Student: How does a binder grip a site where greasy strands of leucine, valine and isoleucine lie among lysines, arginines and loops with exposed backbone? The target is the C-type lysozyme inhibitor domain-containing protein from Thiolapillus brandeum, and the binder is a nanobody, each numbered sequentially along its chain.

Target sequence: MIRKGLPILALAALMGGCSAMPPARQIHYRCDNDYPLRVELDGQQARIHLHDRTLVLPRRPDMKGERYVSDDRQQLFLRKGDQAVLAVSAGHGILRCTEVP

Starting nanobody: QVQLVETGGGLVQAGGSLRLSCAASGNIFGIIEMGWYRQAPGKQRELVAAIYPNGLTNYADSVQGRFTISRDNAKNAVYLQMNSLTPEDTAVYFCNALQLRGRGSGRIYDYWGQGTQVTVSS

A model of the two together, with the target as the first chain:
């Protein structure tokens, strides 16, 4: 008994969107207890790379400083000059951060 | 629970100054932002000034250079020094605190004072 095999070709999932994101500005921080933080800023949001996940926080442009807050207000990233604060509910707590080269 | 007690509001002539105080009490561990909001009649409440654990401060454009937020860690209090007041600063001013706490849940909680009226006459 012979079964006809079809070639298995996985269709590559295309990323949505017709344009690439603009190059994000990358900033490295050293935070409390020497916790390293890598942040990408594109003018609309902050991408914050933690050991276990990446946070994507929209910018809230209602003040002079850079304030990035999740819609449920459970994640907050504030930066000014070379200093920042990250507050994340559920596990990360408050990190006080200084930019590093 | 965090309790916020505001003082220092009142009536002042244009060009004058006031200093608002907000004392925090109760379980104050984990406060990540303290600040002042204001609400004028017929307007939405707006953030005026904020202070963070690392000493960063942030101000609304309309008050930059006239208002100064500061903190006294020994008293768990924040102050808003308001100089060069104009009638457009007339509002109820609210103290606000954000607290990260919850040994199991890890949530950010929002606390408000009752508000204090500031009235600036021309």
């Amino acid at each position: 008994m012979i079964r006809k095999g079809l070639p298995i070709l996985a269709l590559a999932a295309l990323m949505g969107g017709c344009s690439a994101m603009p190059p994000a500005r990358q900033i490295h921080y050293r935070c409390d207890n020497d916790y390293p933080l890598r942040v990408e800023l594109d003018g609309q949001q902050a991408r914050i790379h933690l050991h276990d996940r990446t946070l994507v926080l929209p910018r809230r442009p209602d003040m002079k400083g850079e304030r990035y807050v999740s819609d449920d207000r459970q994640q907050l990233f504030l930066r000014k000059g070379d200093q920042a604060v990250l507050a994340v509910s559920a596990g990360h707590g408050i990190l006080r951060c200084t930019e590093v080269p | 629970q965090v309790q916020l007690v505001e003082t220092g509001g009142g009536l002042v002539q244009a060009g004058g100054s006031l200093r608002l105080s907000c004392a925090a009490s109760g379980n104050i561990f984990g406060i990540i932002e303290m600040g002042w909001y204001r609400q004028a009649p017929g307007k939405q409440r707006e953030l005026v000034a904020a202070i963070y654990p690392n000493g960063l401060t942030n101000y609304a454009d309309s008050v930059q250079g006239r208002f100064t937020i500061s903190r006294d860690n020994a008293k768990n209090a924040v102050y808003l020094q308001m100089n060069s007041l104009t009638p457009e600063d007339t509002a109820v001013y609210f103290c606000n605190a954000l607290q990260l706490r919850g040994r199991g849940s890890g949530r950010i909680y929002d606390y408000w004072g009752q508000g204090t009226q500031v009235t600036v006459s021309s």

Tutor: It has to cover the nonpolar patches while satisfying the polar groups around them. All the structures and binding effects we discuss are computed predictions, not measurements.

Student: Take P53N in the nanobody's CDR2, where Pro53 rests against the target's Val85.

Tutor: It ranks far worse than the start, with no reliable binding pose. Proline probably supplies both a nonpolar contact and a fixed loop shape, and asparagine offers neither.

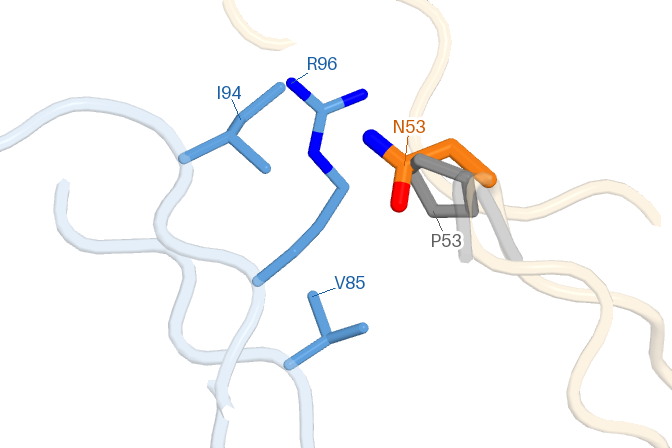
P53N near target Val85, Ile94 and Arg96, with the old side chain gray, the new one orange and the target's residues blue. These views use one predicted model apiece and draw its polar contacts as dashes; the description keeps to bonds found in a majority of the models.

Student: In CDR3, Asp110 forms a salt bridge with target Arg73. What does D110L do?

Tutor: The substitution is predicted to be severely damaging, leaving the binder's placement uncertain. Leucine cannot pair with arginine's charge, which suggests the bridge is an anchor.

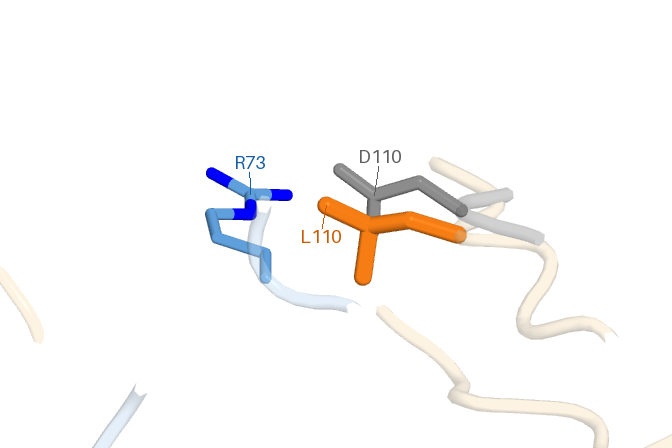
D110L laid onto the earlier design's pose, with target Arg73.

Student: What about L56Y with I108S? Leu56 in CDR2 lies against target Lys80 and Gln83, while Ile108 in CDR3 touches target Gln74 and hydrogen-bonds to it through its own backbone.

Tutor: The pair is strongly disfavored by the calculation, and no dependable complex emerges. Tyrosine adds bulk and serine removes nonpolar surface, but this design cannot separate their effects.

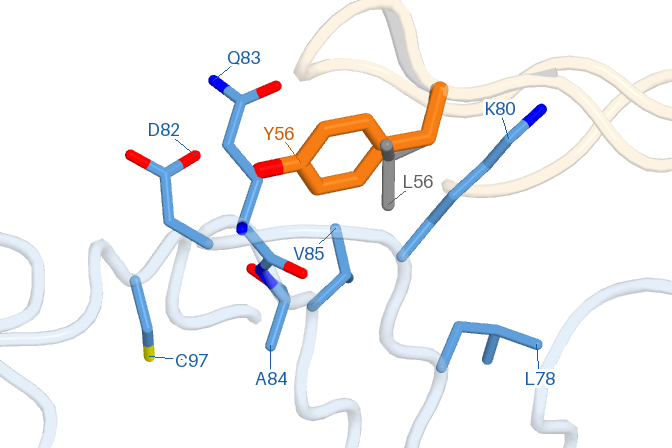
L56Y laid onto the earlier design's pose, with target Leu78, Lys80, Gln83 and Val85.

Student: Gly30 in CDR1 only grazes target Ile94. How does G30N fare?

Tutor: It ranks better and becomes the best design so far. Asn30 still just grazes Ile94, though the binder's framework Leu47 gains contact with target Arg67. The local contacts don't explain the gain; replacing glycine may steady the loop.

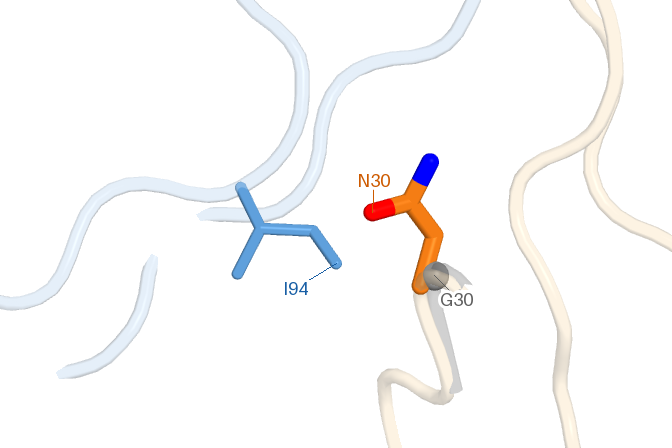
G30N beside target Ile94.

Student: On that background, consider L100E. Leu100 in CDR3 sits against target Ser89 and Gly93.

Tutor: This ranks worse, so leucine stays. Glu100 leaves Ser89 and hardly reaches Gly93. A carboxylate is costly to pull out of water, and these uncharged residues probably offer little in return.

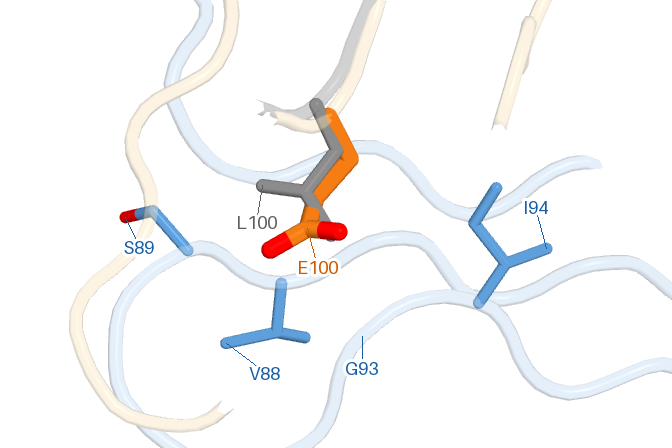
L100E with target Val88, Ser89, Gly93 and Ile94.

Student: Leu98, also in CDR3, makes only faint contact with target Arg73 and Leu76. What happens with L98W?

Tutor: It is predicted to be advantageous and is carried forward. Trp98 packs against target Val69, Arg73 and Leu76, its broad ring apparently filling space that leucine leaves open. Elsewhere, the binder's Asn30, Ala50 and Tyr52 gain contact with target Ile94, Met63 and Leu76, respectively.

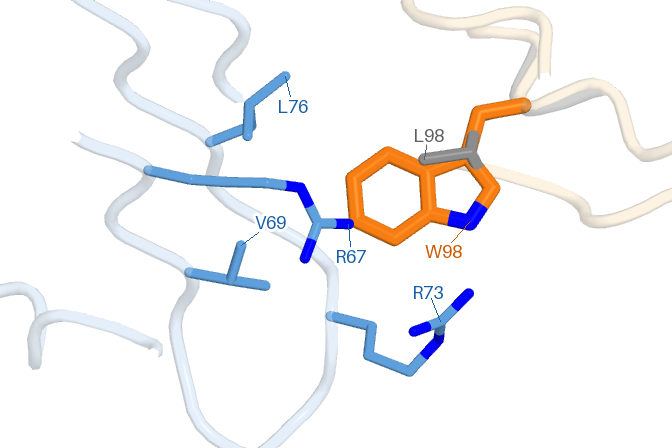
L98W with target Arg67, Val69, Arg73 and Leu76.

Student: Now I32V together with G106R. Ile32 in CDR1 covers target Ala87 and Ile94, and Gly106 in CDR3 makes a backbone-to-backbone hydrogen bond with target Ala90.

Tutor: The calculation favors the pair, and both join the best design so far. Val32 keeps the same partners, Arg106 instead hydrogen-bonds to the backbone of target Gly91, and the binder's Asn30 loses its packing against Ile94. Valine may fit more neatly, or the new bond may help; neither substitution can take the credit alone.

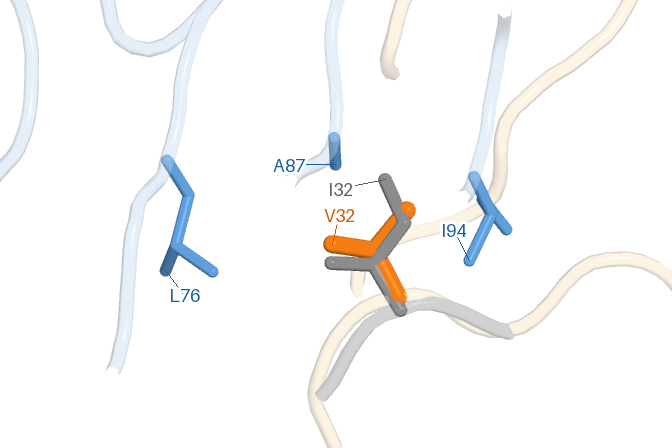
I32V with target Leu76, Ala87 and Ile94.

Student: What about L56Y by itself? The binder's Leu56 now nestles against target Leu78, Lys80 and Gln83.

Tutor: It ranks far worse, without a trustworthy pose. Tyrosine alone is enough to do harm here, perhaps through its size or its hydroxyl. The effect of the earlier I108S remains unknown.

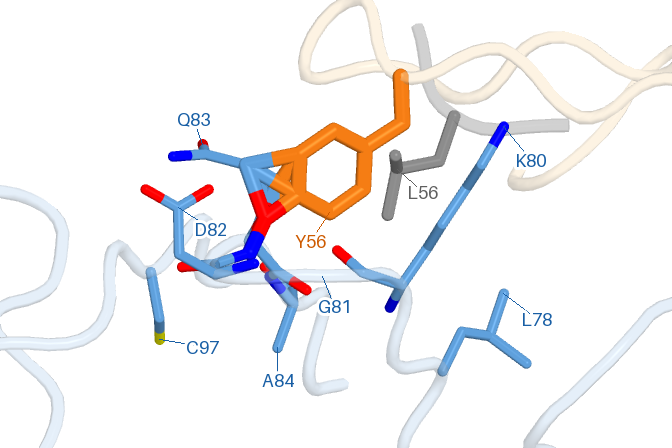
L56Y with target Leu78, Lys80, Asp82 and Gln83.

Student: And L56F, replacing that same leucine with a ring that has no hydroxyl?

Tutor: That too is heavily disfavored, and the calculation settles on no clear arrangement. So the hydroxyl cannot be the whole explanation. A large, flat ring seems a poor fit where branched leucine sits.

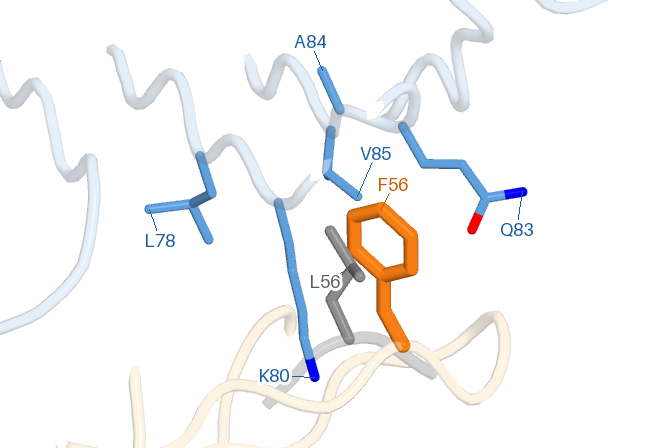
L56F with target Leu78, Lys80, Gln83 and Val85.

Student: Tyr52 in CDR2 lies across target Leu76 and Leu78. How does Y52H compare?

Tutor: The prediction is that it is very damaging, with no well-defined complex. Histidine is smaller and more polar, so it likely covers those leucines poorly.

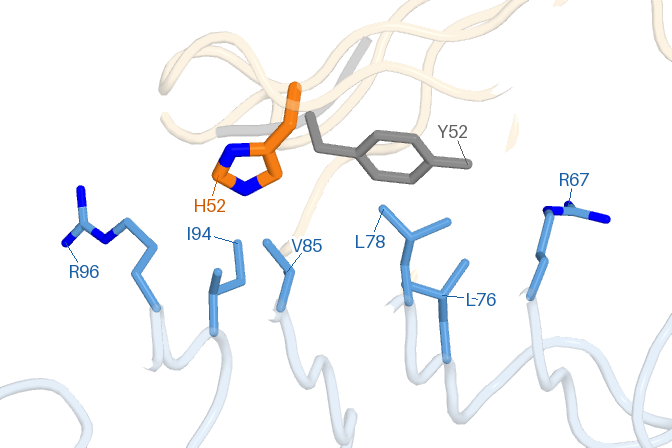
Y52H laid onto the earlier design's pose, with target Arg67, Leu76, Leu78 and Val85.

Student: Phe29 in CDR1 has no lasting contact with the target. What comes of F29S?

Tutor: It ranks better, so serine enters the best design so far. Ser29 makes no persistent contact either, and the binder's framework Asp61 loses touch with target Lys64. These contacts don't account for the improvement, which might arise from a change in loop shape.

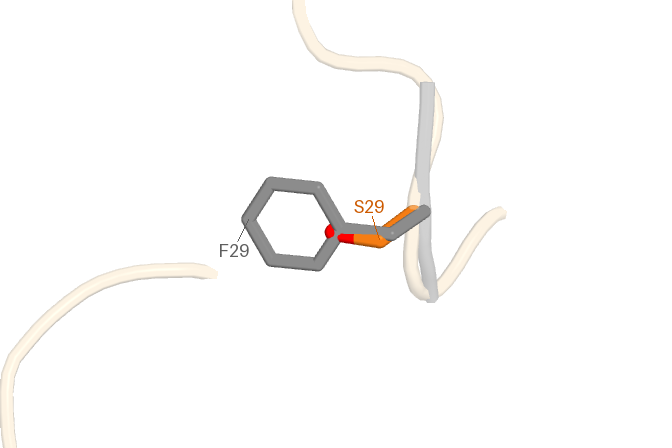
F29S, with no target residue close enough to be drawn.

Student: Asn54 in CDR2 hydrogen-bonds to the backbone of target Ala84 and leans on Val85 and Arg96. What does N54D bring?

Tutor: The calculation disfavors it. Asp54 still touches Arg96, without a salt bridge, but loses Ala84 and Val85, while the binder's Thr57 gains a hydrogen bond to target Lys80. Asparagine's amide can donate a hydrogen bond to a backbone carbonyl and aspartate cannot, which plausibly explains the drop.

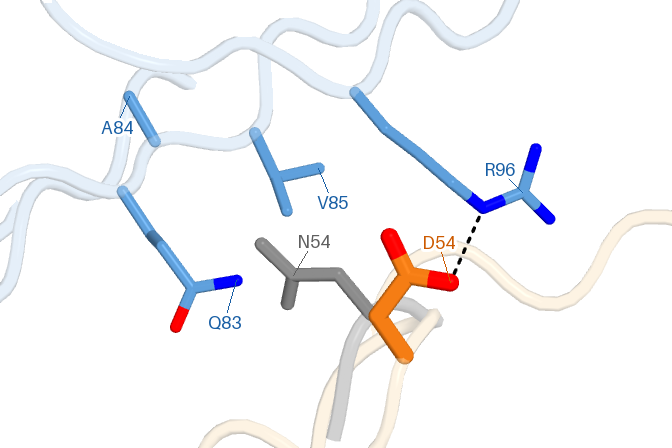
N54D with target Gln83, Ala84, Val85 and Arg96.

Student: Back to the binder's Leu56, against target Leu78, Lys80 and Gln83: what about L56N?

Tutor: This design ranks far worse and lacks a credible pose. Asparagine is close to leucine in size, so avoiding bulk is not enough. Taken with the aromatic substitutions, it suggests that this spot needs both a compact shape and a nonpolar surface.

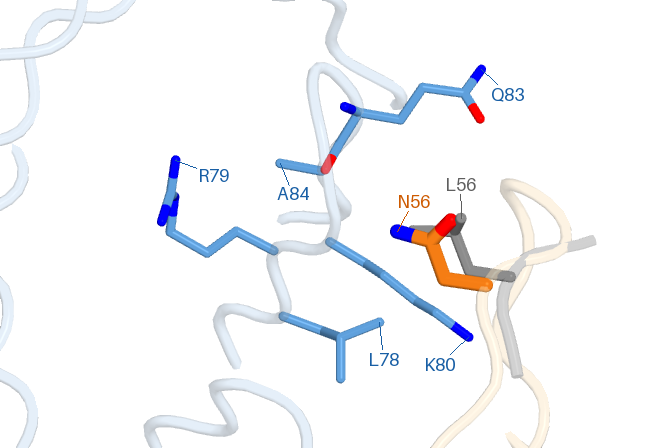
L56N laid onto the earlier design's pose, with target Leu78, Lys80, Gln83 and Ala84.

Student: Asn58 in CDR2 contacts target Met63, Gly65 and Leu78, with a hydrogen bond to the Gly65 backbone. How is N58D received?

Tutor: It is predicted to be tolerated, ranking about the same, and is not kept. Asp58 retains the hydrogen bond and Met63, but trades packing against Gly65 and Leu78 for target Lys64. The binder's Asp61 also regains Lys64 and forms a salt bridge with it. Gains and losses may simply balance.

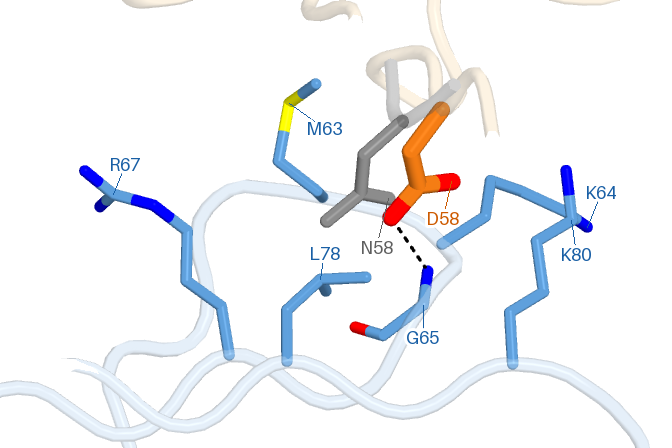
N58D with target Met63, Lys64, Gly65 and Leu78.

Student: What if the binder's Asn54, bonded to target Ala84 and touching Val85 and Arg96, undergoes N54V?

Tutor: Valine ranks worse. Like aspartate, it keeps only Arg96, which again points to the missing amide. Elsewhere, the binder's Thr57 gains a hydrogen bond to target Lys80 and its Arg107 reaches target Gln74. However, its Leu56 slips off Lys80 and its Ser105 loses a backbone bond with target Ala90.

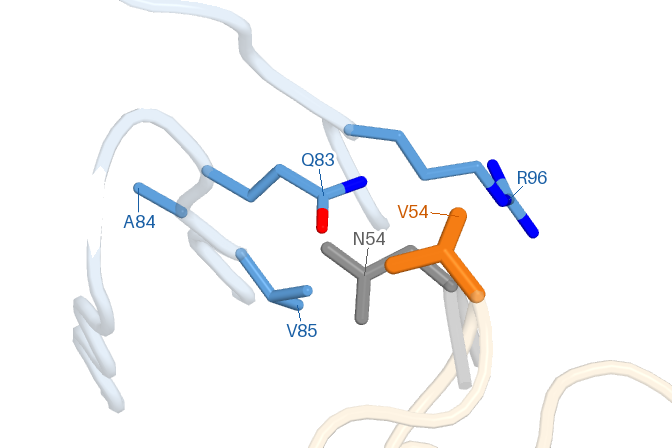
N54V with target Gln83, Ala84, Val85 and Arg96.

Student: Consider Y52R, replacing the binder's tyrosine over target Leu76 and Leu78.

Tutor: It is sharply disfavored, and the binder finds no convincing position. Arginine would put a charge on a greasy patch. Together with histidine, it suggests that the patch wants a broad, largely nonpolar ring.

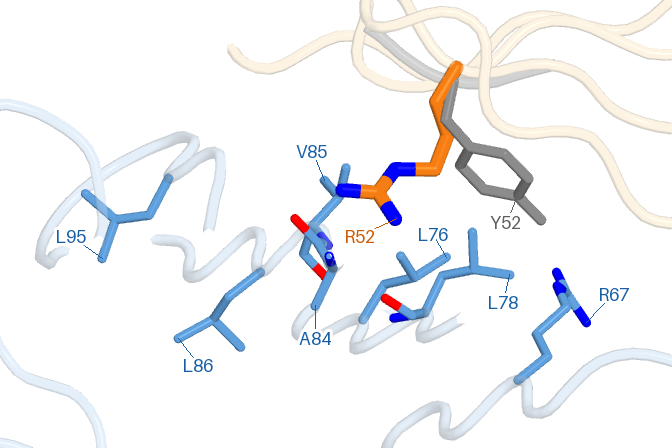
Y52R laid onto the earlier design's pose, with target Arg67, Leu76, Leu78 and Val85.

Student: In the best design so far, the binder's Arg106 now only brushes target Ser89 and Ala90. What does R106K do?

Tutor: The ranking is essentially unchanged, so arginine stays. Lys106 brushes the same residues. Arginine's earlier bond to target Gly91 does not persist, and its particular head group seems to matter little.

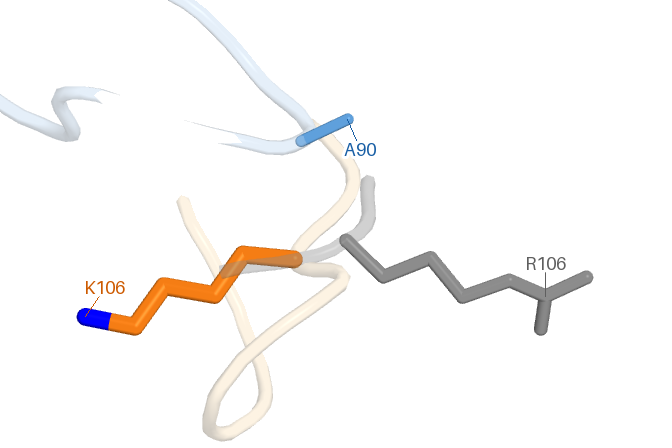
R106K beside target Ala90.

Student: Which design comes out best overall?

Tutor: The one carrying F29S, G30N, I32V, L98W and G106R. It ranks far better than the start, and its interface is predicted with confidence.

Final nanobody: QVQLVETGGGLVQAGGSLRLSCAASGNISNIVEMGWYRQAPGKQRELVAAIYPNGLTNYADSVQGRFTISRDNAKNAVYLQMNSLTPEDTAVYFCNAWQLRGRGSRRIYDYWGQGTQVTVSS

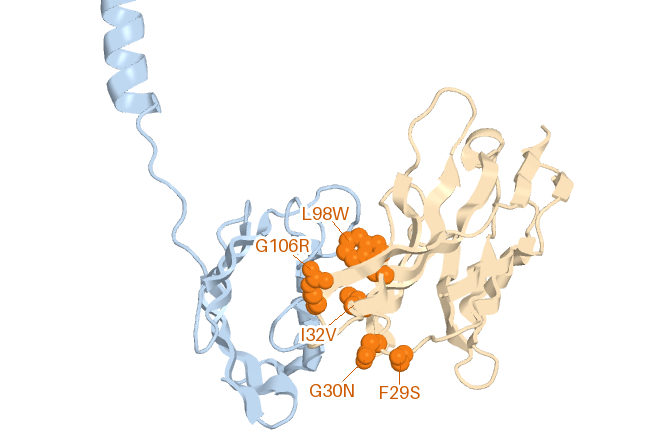
The whole final complex, with the target pale blue, the binder pale orange and the side chains that differ from the start as orange spheres.

Student: So what does this target want from a binder?

Tutor: The predictions favor well-fitted nonpolar cover for its strands. That means the binder's Tyr52 over target Leu76 and Leu78, Pro53 against Val85, Leu56 beside Leu78, Lys80 and Gln83, and a large ring, Trp98, against Val69, Arg73 and Leu76. The binder's Val32 covers target Ala87 and Ile94, and its Leu100 suits Ser89 and Gly93.

Around that core, they favor specific polar partners: the binder's Asn54 amide for the target's Ala84 backbone, and its Asp110 carboxylate for target Arg73. Binder Glu33 also pairs with target Arg67, though no substitution tests it. There is some freedom at binder positions 58 and 106, while Ser29 and Asn30 are favored for reasons the contacts leave unclear.

On the binder, the predictions argue against aromatic rings or asparagine at 56, histidine or arginine at 52, and glutamate at 100, and against giving up the proline at 53, the amide at 54 or the negative charge at 110.